Interviewer: What is the target, and where does the binder sit?

Designer: It is bacterial large ribosomal subunit protein uL24. A nanobody is modelled against strands and loops where hydrophobic side chains lie among lysines and an arginine.

Interviewer: The target sequence is: MKLKKGDTVIVIAGKDKGKTGEITQVSPKSNKVKVAGVNTAKRHTAARGQTANTGGIIDKDMPVDASNVMLVHKGKPTRVGYKIKADGTKVRVAKSTGDEI

The starting nanobody is: QVQLQESGGGLVQAGGSLRLSCAASGRTSGIFLTGWYRQAPGKEREFVATISINDVTQYADSVKGRFTISRDNAKNTVYLQMNSLKPEDTAVYYCAALELLGRYYYSDEGYYEWYWGQGTQVTVSS

Structure prediction before any mutation:
Amino acid sequence: MKLKKGDTVIVIAGKDKGKTGEITQVSPKSNKVKVAGVNTAKRHTAARGQTANTGGIIDKDMPVDASNVMLVHKGKPTRVGYKIKADGTKVRVAKSTGDEI
Amino acid sequence: QVQLQESGGGLVQAGGSLRLSCAASGRTSGIFLTGWYRQAPGKEREFVATISINDVTQYADSVKGRFTISRDNAKNTVYLQMNSLKPEDTAVYYCAALELLGRYYYSDEGYYEWYWGQGTQVTVSS
């Protein structure tokens, strides 16, 4: 998966279209990412709520399809590509500019 | 469709402060990112700062800690507070807004439109 934890992305489709956030988790096999503040759902802790001092409703960021987000690099939404450097290392690039990310 | 008007530029001594404003008018409902870019004479336009519809900000490394972008939705206005100004900050500052129009079929590329203001001059004297 070209997207990584820590990337800033913008949602380009669906109910959260236009929202921006940092990727907190990537799930390459399902092509999903979690993005802070995007696709947020409330979850009860009561299913395993044996804790007397903690419990209730928490906000959880639910996964979104990675095809519905774009990386924001230097203020511009961009697709991510790969480049092989002269020493053989593979690095990410912004496809719009060719700049290493 | 959307018109952007910058204001607040001017001449200031090094170490001083200015606040730029970008007022948006017309159709604004599709705008997802608004921000500031700058262009010094003989140089390419460079990114300064952006703010998203959910108030997530990004800054160029050269301005982090000195510049703050913010928004007042009631006035349809985005601000750039510029503190600790340096001669290197001298440039024409452009407000820019991004509208995401859709996606290409069979692609994860977004289709989007940039809108630009006319620019406001900031000059920082040493």
């Amino acid at each position: 998966m070209k997207l990584k934890k820590g990337d800033t992305v913008i949602v380009i489709a669906g109910k959260d279209k236009g929202k921006t956030g940092e990727i907190t988790q990537v799930s390459p096999k399902s092509n999903k990412v979690k993005v802070a503040g995007v696709n947020t759902a409330k979850r009860h802790t009561a299913a395993r709520g044996q804790t007397a001092n903690t419990g209730g409703i928490i906000d959880k960021d639910m996964p979104v399809d990675a095809s519905n987000v774009m990386l924001v690099h230097k203020g511009k939404p961009t697709r991510v590509g790969y480049k092989i450097k002269a020493d053989g290392t593979k690095v990410r690039v912004a496809k719009s500019t060719g700049d290493e990310i | 469709q959307v018109q952007l008007q910058e204001s607040g530029g001017g001449l200031v001594q090094a170490g001083g402060s200015l606040r730029l404003s970008c007022a948006a008018s017309g159709r604004t409902s599709g705008i997802f990112l608004t921000g500031w870019y700058r262009q010094a004479p003989g140089k390419e336009r460079e990114f300064v700062a952006t703010i998203s519809i959910n108030d997530v900000t990004q800054y160029a490394d050269s301005v982090k800690g000195r510049f703050t972008i913010s928004r007042d939705n009631a006035k349809n206005t985005v601000y750039l507070q510029m503190n600790s100004l340096k001669p290197e900050d001298t440039a024409v500052y452009y407000c820019a807004a991004l509208e995401l129009l859709g996606r290409y079929y069979y692609s994860d590329e977004g289709y989007y439109e940039w809108y630009w203001g006319q620019g406001t001059q900031v000059t920082v004297s040493s």

Numbering runs sequentially along each chain, with no antibody scheme. How are mutations judged?

Designer: Every structure and every effect on binding is inferred from computation rather than measured.

Interviewer: Which direction does affinity move with Val56Arg, Glu109Asp, Gly110Asn and Tyr112Phe?

Designer: Upward, in the prediction, making this the running best. In CDR2, Arg56 keeps touching target Thr20 and reaches target Ala36, while binder Ser52 gains a hydrogen bond to that threonine. In CDR3, Phe112 trades a hydrogen bond to target Pro77's backbone for nonpolar contact with target Met70 and Pro77. Binder positions 109 and 110 make no lasting contact. No single mutation can take the credit.

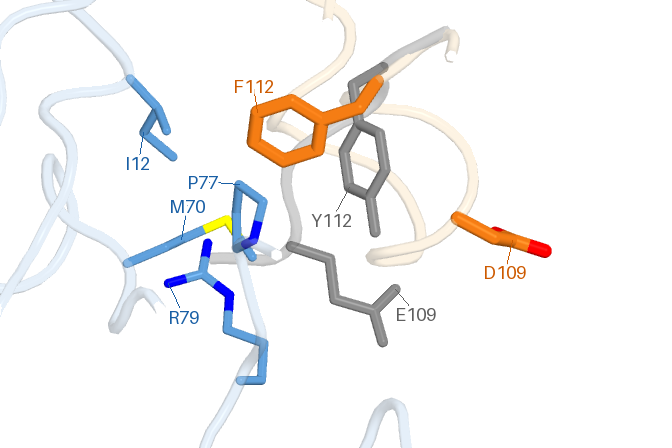
Tyr112Phe and Glu109Asp, old side chains gray and new orange, with target Ile12, Met70, Pro77 and Arg79 in blue. These views use one predicted model apiece and draw its polar contacts as dashes; the text follows the consensus of the predictions, so the two can differ.

Interviewer: Would you expect Ile53Leu, Asn54Asp, Arg56Gln and Asp108Asn to help engagement?

Designer: No, they should hinder it greatly. In the running best, binder Asn54 hydrogen-bonds to target Thr20's backbone and binder Asp108 forms a salt bridge with target Arg79. Changing their charges might upset both, but the variant cannot be placed reliably.

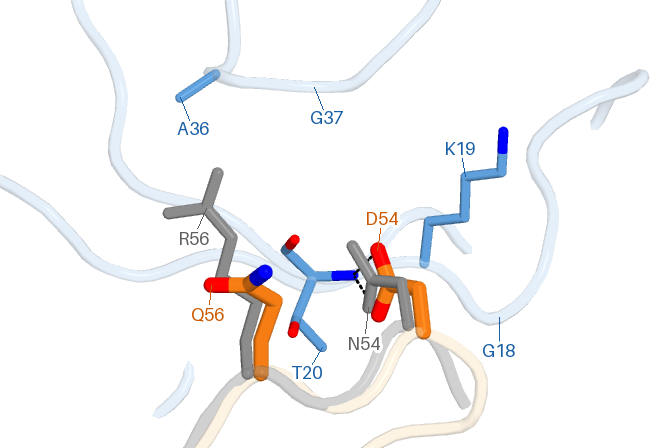
Asn54Asp and Arg56Gln with target Lys19, Thr20 and Ala36.

Interviewer: Suppose Asn54Gln were introduced alone. What would happen to binding?

Designer: It is predicted to weaken sharply. Glutamine still touches target Lys19 and bonds to target Thr20's backbone, but binder Ile53 loses that lysine. Perhaps the extra methylene displaces a closely fitted loop.

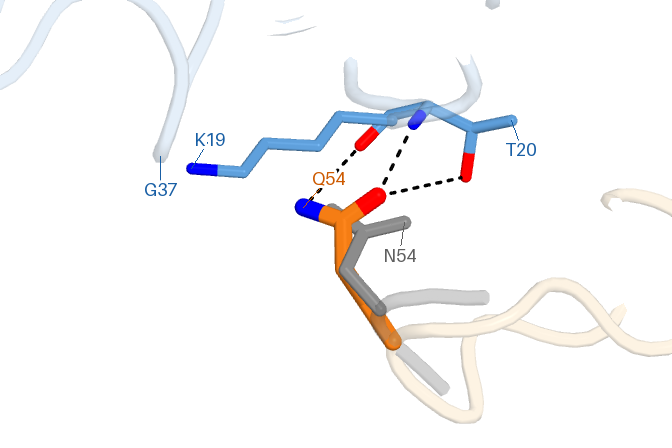
Asn54Gln with target Lys19, Thr20 and Gly37.

Interviewer: I wonder whether Leu33Phe, Ser52Gly, Ile53Val and Leu98Val make a weaker binder.

Designer: Yes, a far weaker one, as modelled. Phe33 reaches target Ile10 and Pro77, and Val53 keeps isoleucine's partners. However, Gly52 has no hydroxyl for target Thr20, and the shorter Val98 loses target Pro77. Those losses may outweigh the added packing.

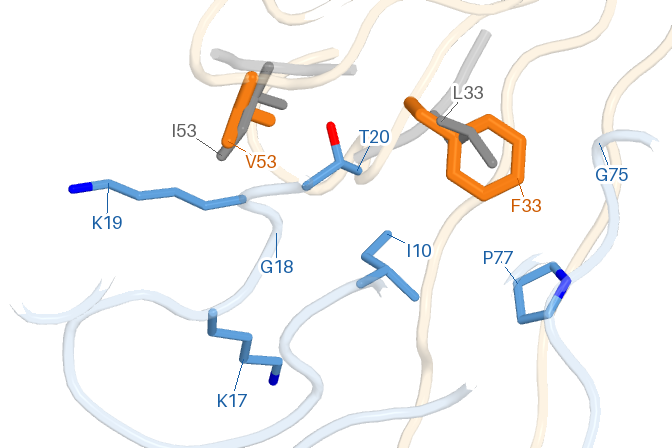
Ile53Val and Leu33Phe with target Ile10, Gly18, Lys19 and Pro77.

Interviewer: Does Phe32Ala weaken the interaction?

Designer: No, the predicted interaction tightens, and Ala32 joins the running best. This CDR1 position keeps target Gly18 but gives up target Lys17, and binder Leu100 loses target Ile12. Lost contacts don't explain a gain, though the ring may have been awkward to accommodate.

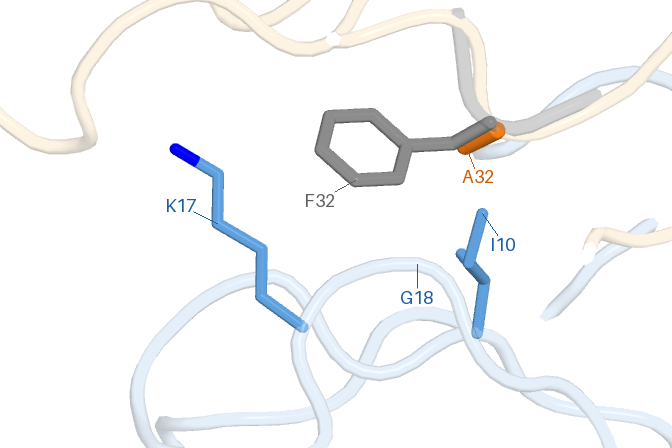
Phe32Ala with target Ile10, Lys17 and Gly18.

Interviewer: Where does affinity move with Leu33Phe, Arg56Thr, Arg103Leu and Asp109Asn?

Designer: Computed affinity stays about level, so the running best stands. Phe33 adds target Pro77 to its contact with target Ile10. Thr56 bonds to the target backbone at Thr20 instead of Ala36, possibly an even trade. Leu103 and Asp109's replacement have no steady partner on the target.

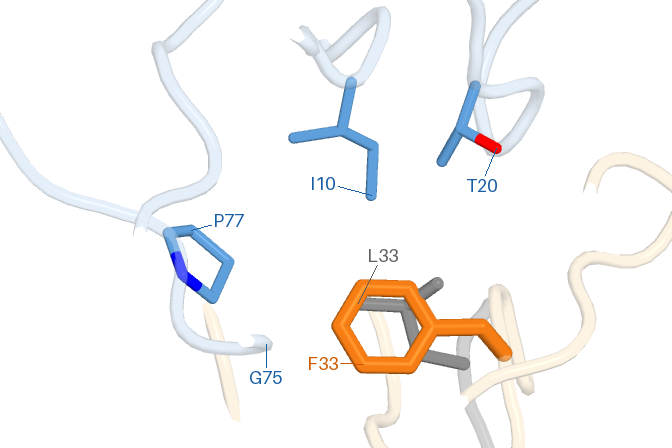
Leu33Phe with target Ile10, Thr20, Gly75 and Pro77.

Interviewer: Should Ala32His, Leu98Gln, Leu100Tyr and Arg103Tyr help engagement?

Designer: No, they are expected to hinder it badly. No dependable binding arrangement emerges. Binder Ala32, Leu98 and Leu100 ordinarily rest against target Gly18, Pro77 and Lys17 respectively, so added bulk or polarity may fit poorly there.

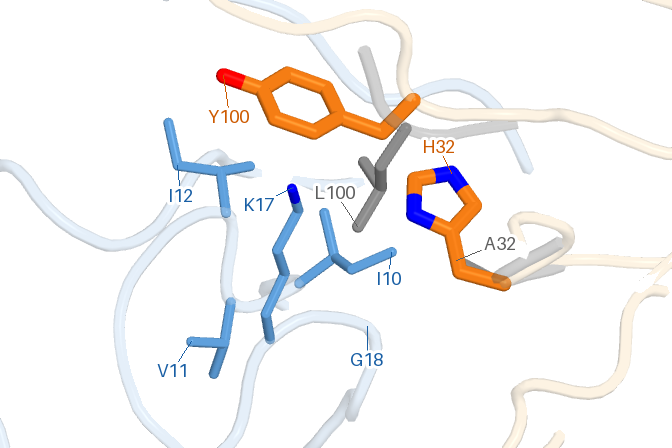
Leu100Tyr and Ala32His with target Ile10, Ile12, Lys17 and Gly18.

Interviewer: Suppose the step is Leu33Phe, Arg56Ile and Trp114Asp. What happens?

Designer: Binding is predicted to weaken. Phe33 spreads over more of the target, Ile56 meets target Thr20, and Asp114 replaces tryptophan's packing against target Lys76 with a salt bridge. Yet hydrogen bonds from binder positions 37, 52 and 56 disappear. New ones from binder Gln58 apparently don't compensate.

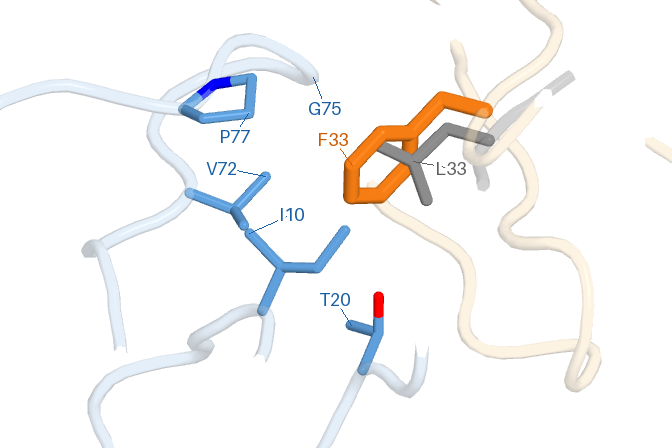
Leu33Phe with target Ile10, Thr20, Val72 and Pro77.

Interviewer: Can you tell me whether Ser52Thr, Gln58Ser and Phe112Thr make a weaker binder?

Designer: Yes, much weaker in the prediction. Thr52 preserves the bond to target Thr20, but Ser58 no longer reaches target Thr8. Thr112 only grazes target Pro77, whereas the ring also covers target Ile12 and Met70. Shortening these side chains plausibly hurts, though neither is isolated.

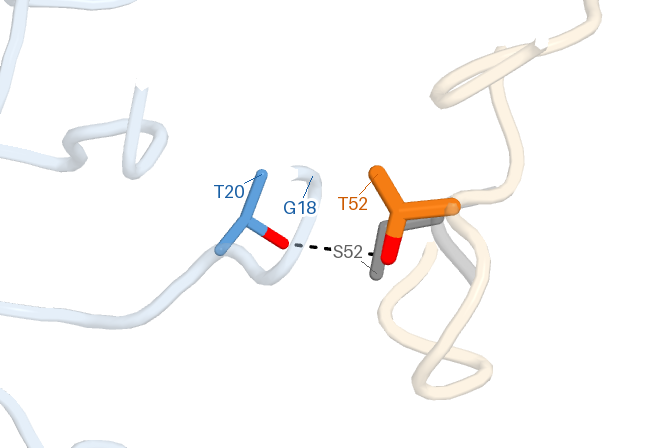
Ser52Thr with target Gly18 and Thr20.

Interviewer: Does Phe112Tyr weaken the interaction?

Designer: No, the modelled interaction is essentially unaffected, and the running best keeps Phe112. Tyrosine loses target Ile12 and Met70 but stays against target Pro77 and bonds to its backbone. Either ring seems to serve.

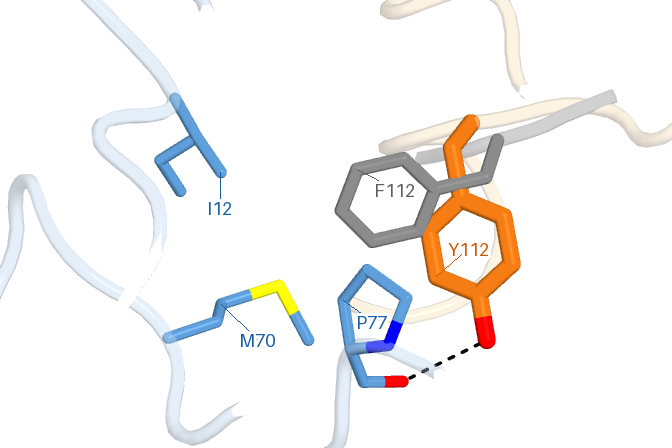
Phe112Tyr with target Ile12, Met70 and Pro77.

Interviewer: Which way does affinity go with Asn54Glu, Gln58Gly, Leu100Trp and Arg103Phe?

Designer: Steeply downward, by prediction. Gly58 removes the side chain that bonds to target Thr8, Glu54 lengthens a sensitive residue, and Trp100 might crowd target Lys17. The variant's placement is too uncertain to confirm any of this.

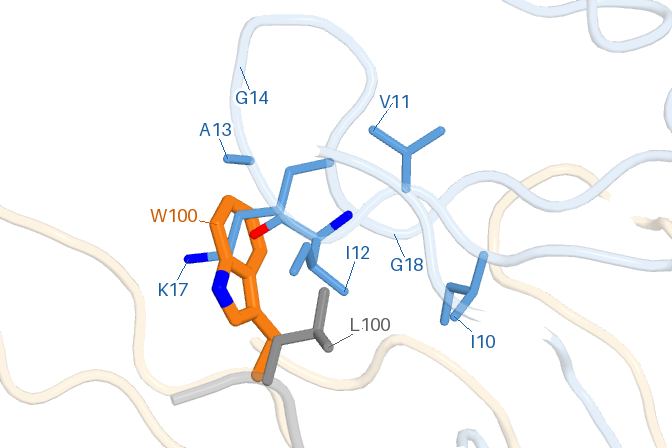
Leu100Trp, overlaid on the earlier design's pose, with target Ile10, Ile12 and Lys17.

Interviewer: Would you expect Ile53Tyr, Leu100Phe and Asp108Ser to help?

Designer: No, predicted engagement suffers greatly. Tyr53 adds a hydrogen bond to target Lys17's backbone, Phe100 adds target Ile12, and Ser108 still touches target Arg79. Binder Phe112 loses target Met70, and a negative charge beside the arginine goes, but the contacts hardly explain so large a drop.

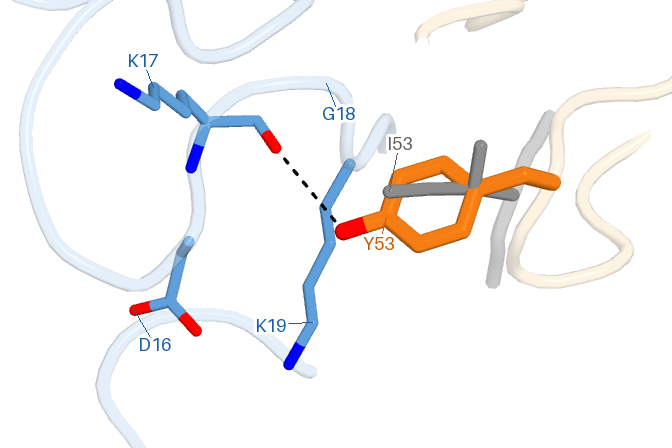
Ile53Tyr with target Lys17, Gly18 and Lys19.

Interviewer: Suppose Asn54Pro were introduced. What then?

Designer: Binding is expected to weaken severely. Both the contact with target Lys19 and the bond to target Thr20 vanish. Proline cannot donate a hydrogen bond, and its ring may also distort CDR2.

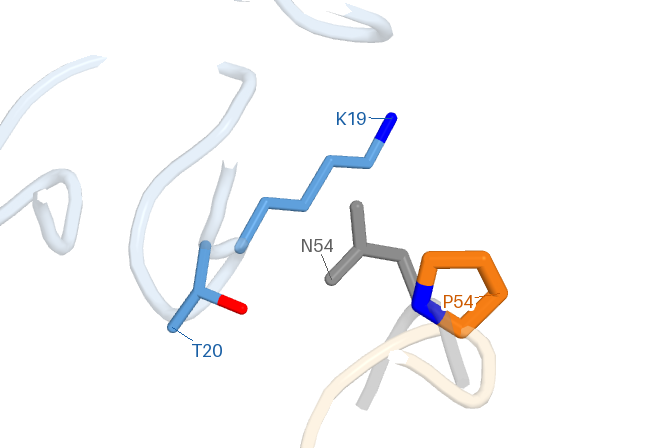
Asn54Pro with target Lys19 and Thr20.

Interviewer: I wonder if Ser52Asn makes this a weaker binder.

Designer: Yes, far weaker, as computed. Asparagine touches and hydrogen-bonds to target Thr20 just as serine does, so the contacts leave this unexplained. The spot may suit serine's particular size.

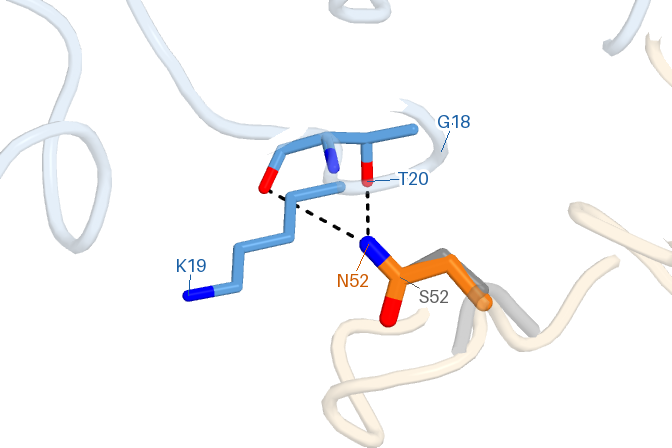
Ser52Asn with target Gly18, Lys19 and Thr20.

Interviewer: Do Arg56Val, Phe112Tyr and Trp114Met weaken the interaction?

Designer: No, it is predicted to tighten, and all three enter the running best. Position 56 shifts from target Ala36 to Thr20, Tyr112 lies against target Lys76 and Pro77, and Met114 only brushes that lysine. Binder Leu100 gains target Ile10 and Ile12, while binder Leu101's backbone bonds to target Lys17. CDR3 may therefore sit better. Phe112Tyr alone changes little, suggesting that the gain needs at least one of the others.

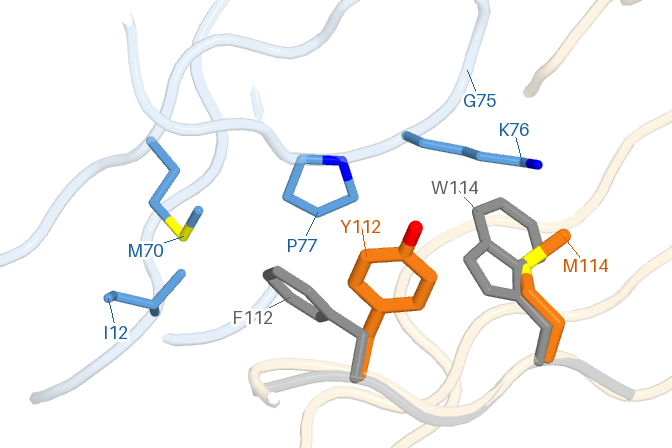
Phe112Tyr and Trp114Met with target Met70, Lys76 and Pro77.

Interviewer: Which direction does affinity move with Thr50Ile?

Designer: Predicted affinity stays roughly put, so the mutation isn't kept. Isoleucine makes fuller contact with target Gly75, and binder Gln58 leaves target Thr8 to bond with the target backbone around that glycine. Binder Ser52 loses its bond to target Thr20, perhaps cancelling the gains.

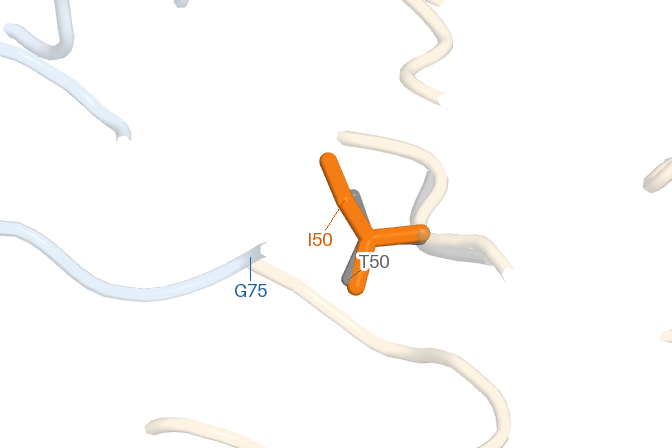
Thr50Ile with target Gly75.

Interviewer: Which design ranks highest overall?

Designer: The one carrying Phe32Ala, Glu109Asp, Gly110Asn and Trp114Met, with Val56 and Tyr112 as at the start. It has a confidently modelled interface and is predicted to bind far better than the starting nanobody.

Its sequence is: QVQLQESGGGLVQAGGSLRLSCAASGRTSGIALTGWYRQAPGKEREFVATISINDVTQYADSVKGRFTISRDNAKNTVYLQMNSLKPEDTAVYYCAALELLGRYYYSDDNYYEMYWGQGTQVTVSS

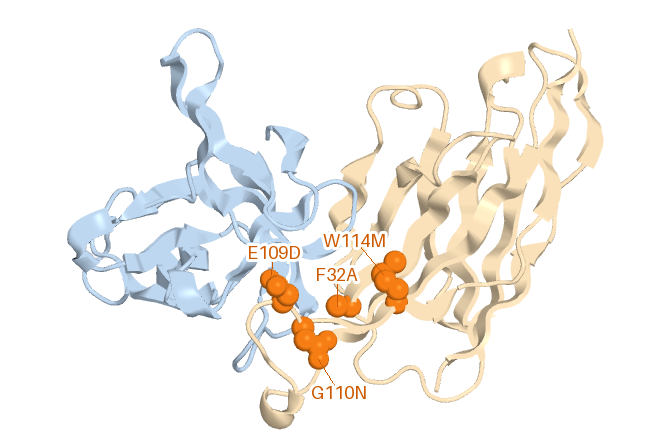
The final complex, target pale blue and binder pale orange, with side chains differing from the start as orange spheres.

Interviewer: What does this target want from a binder?

Designer: The predictions favor a closely fitted CDR2 along target Gly18 to Thr20, with binder Ser52 and Asn54 supplying compact hydrogen-bonding groups and Ile53 packing between them. Binder Gln58 reaches target Thr8, and alanine beats phenylalanine at binder position 32.

They also favor leucines at binder positions 33, 98 and 100 over target Ile10, Ile12 and Pro77, although that evidence comes from combined mutations. Binder position 112 suits either phenylalanine or tyrosine. Framework Tyr37 and Phe47 cover target Lys74 to Lys76, while binder Tyr106 and Tyr111 meet target Ile12, but none of those four is varied.

The clearest things to avoid are enlarging binder Ser52 and replacing binder Asn54. Combinations that put aromatics at binder position 100, or shorten binder Gln58, also fare poorly, and extra contacts alone do not ensure better predicted binding.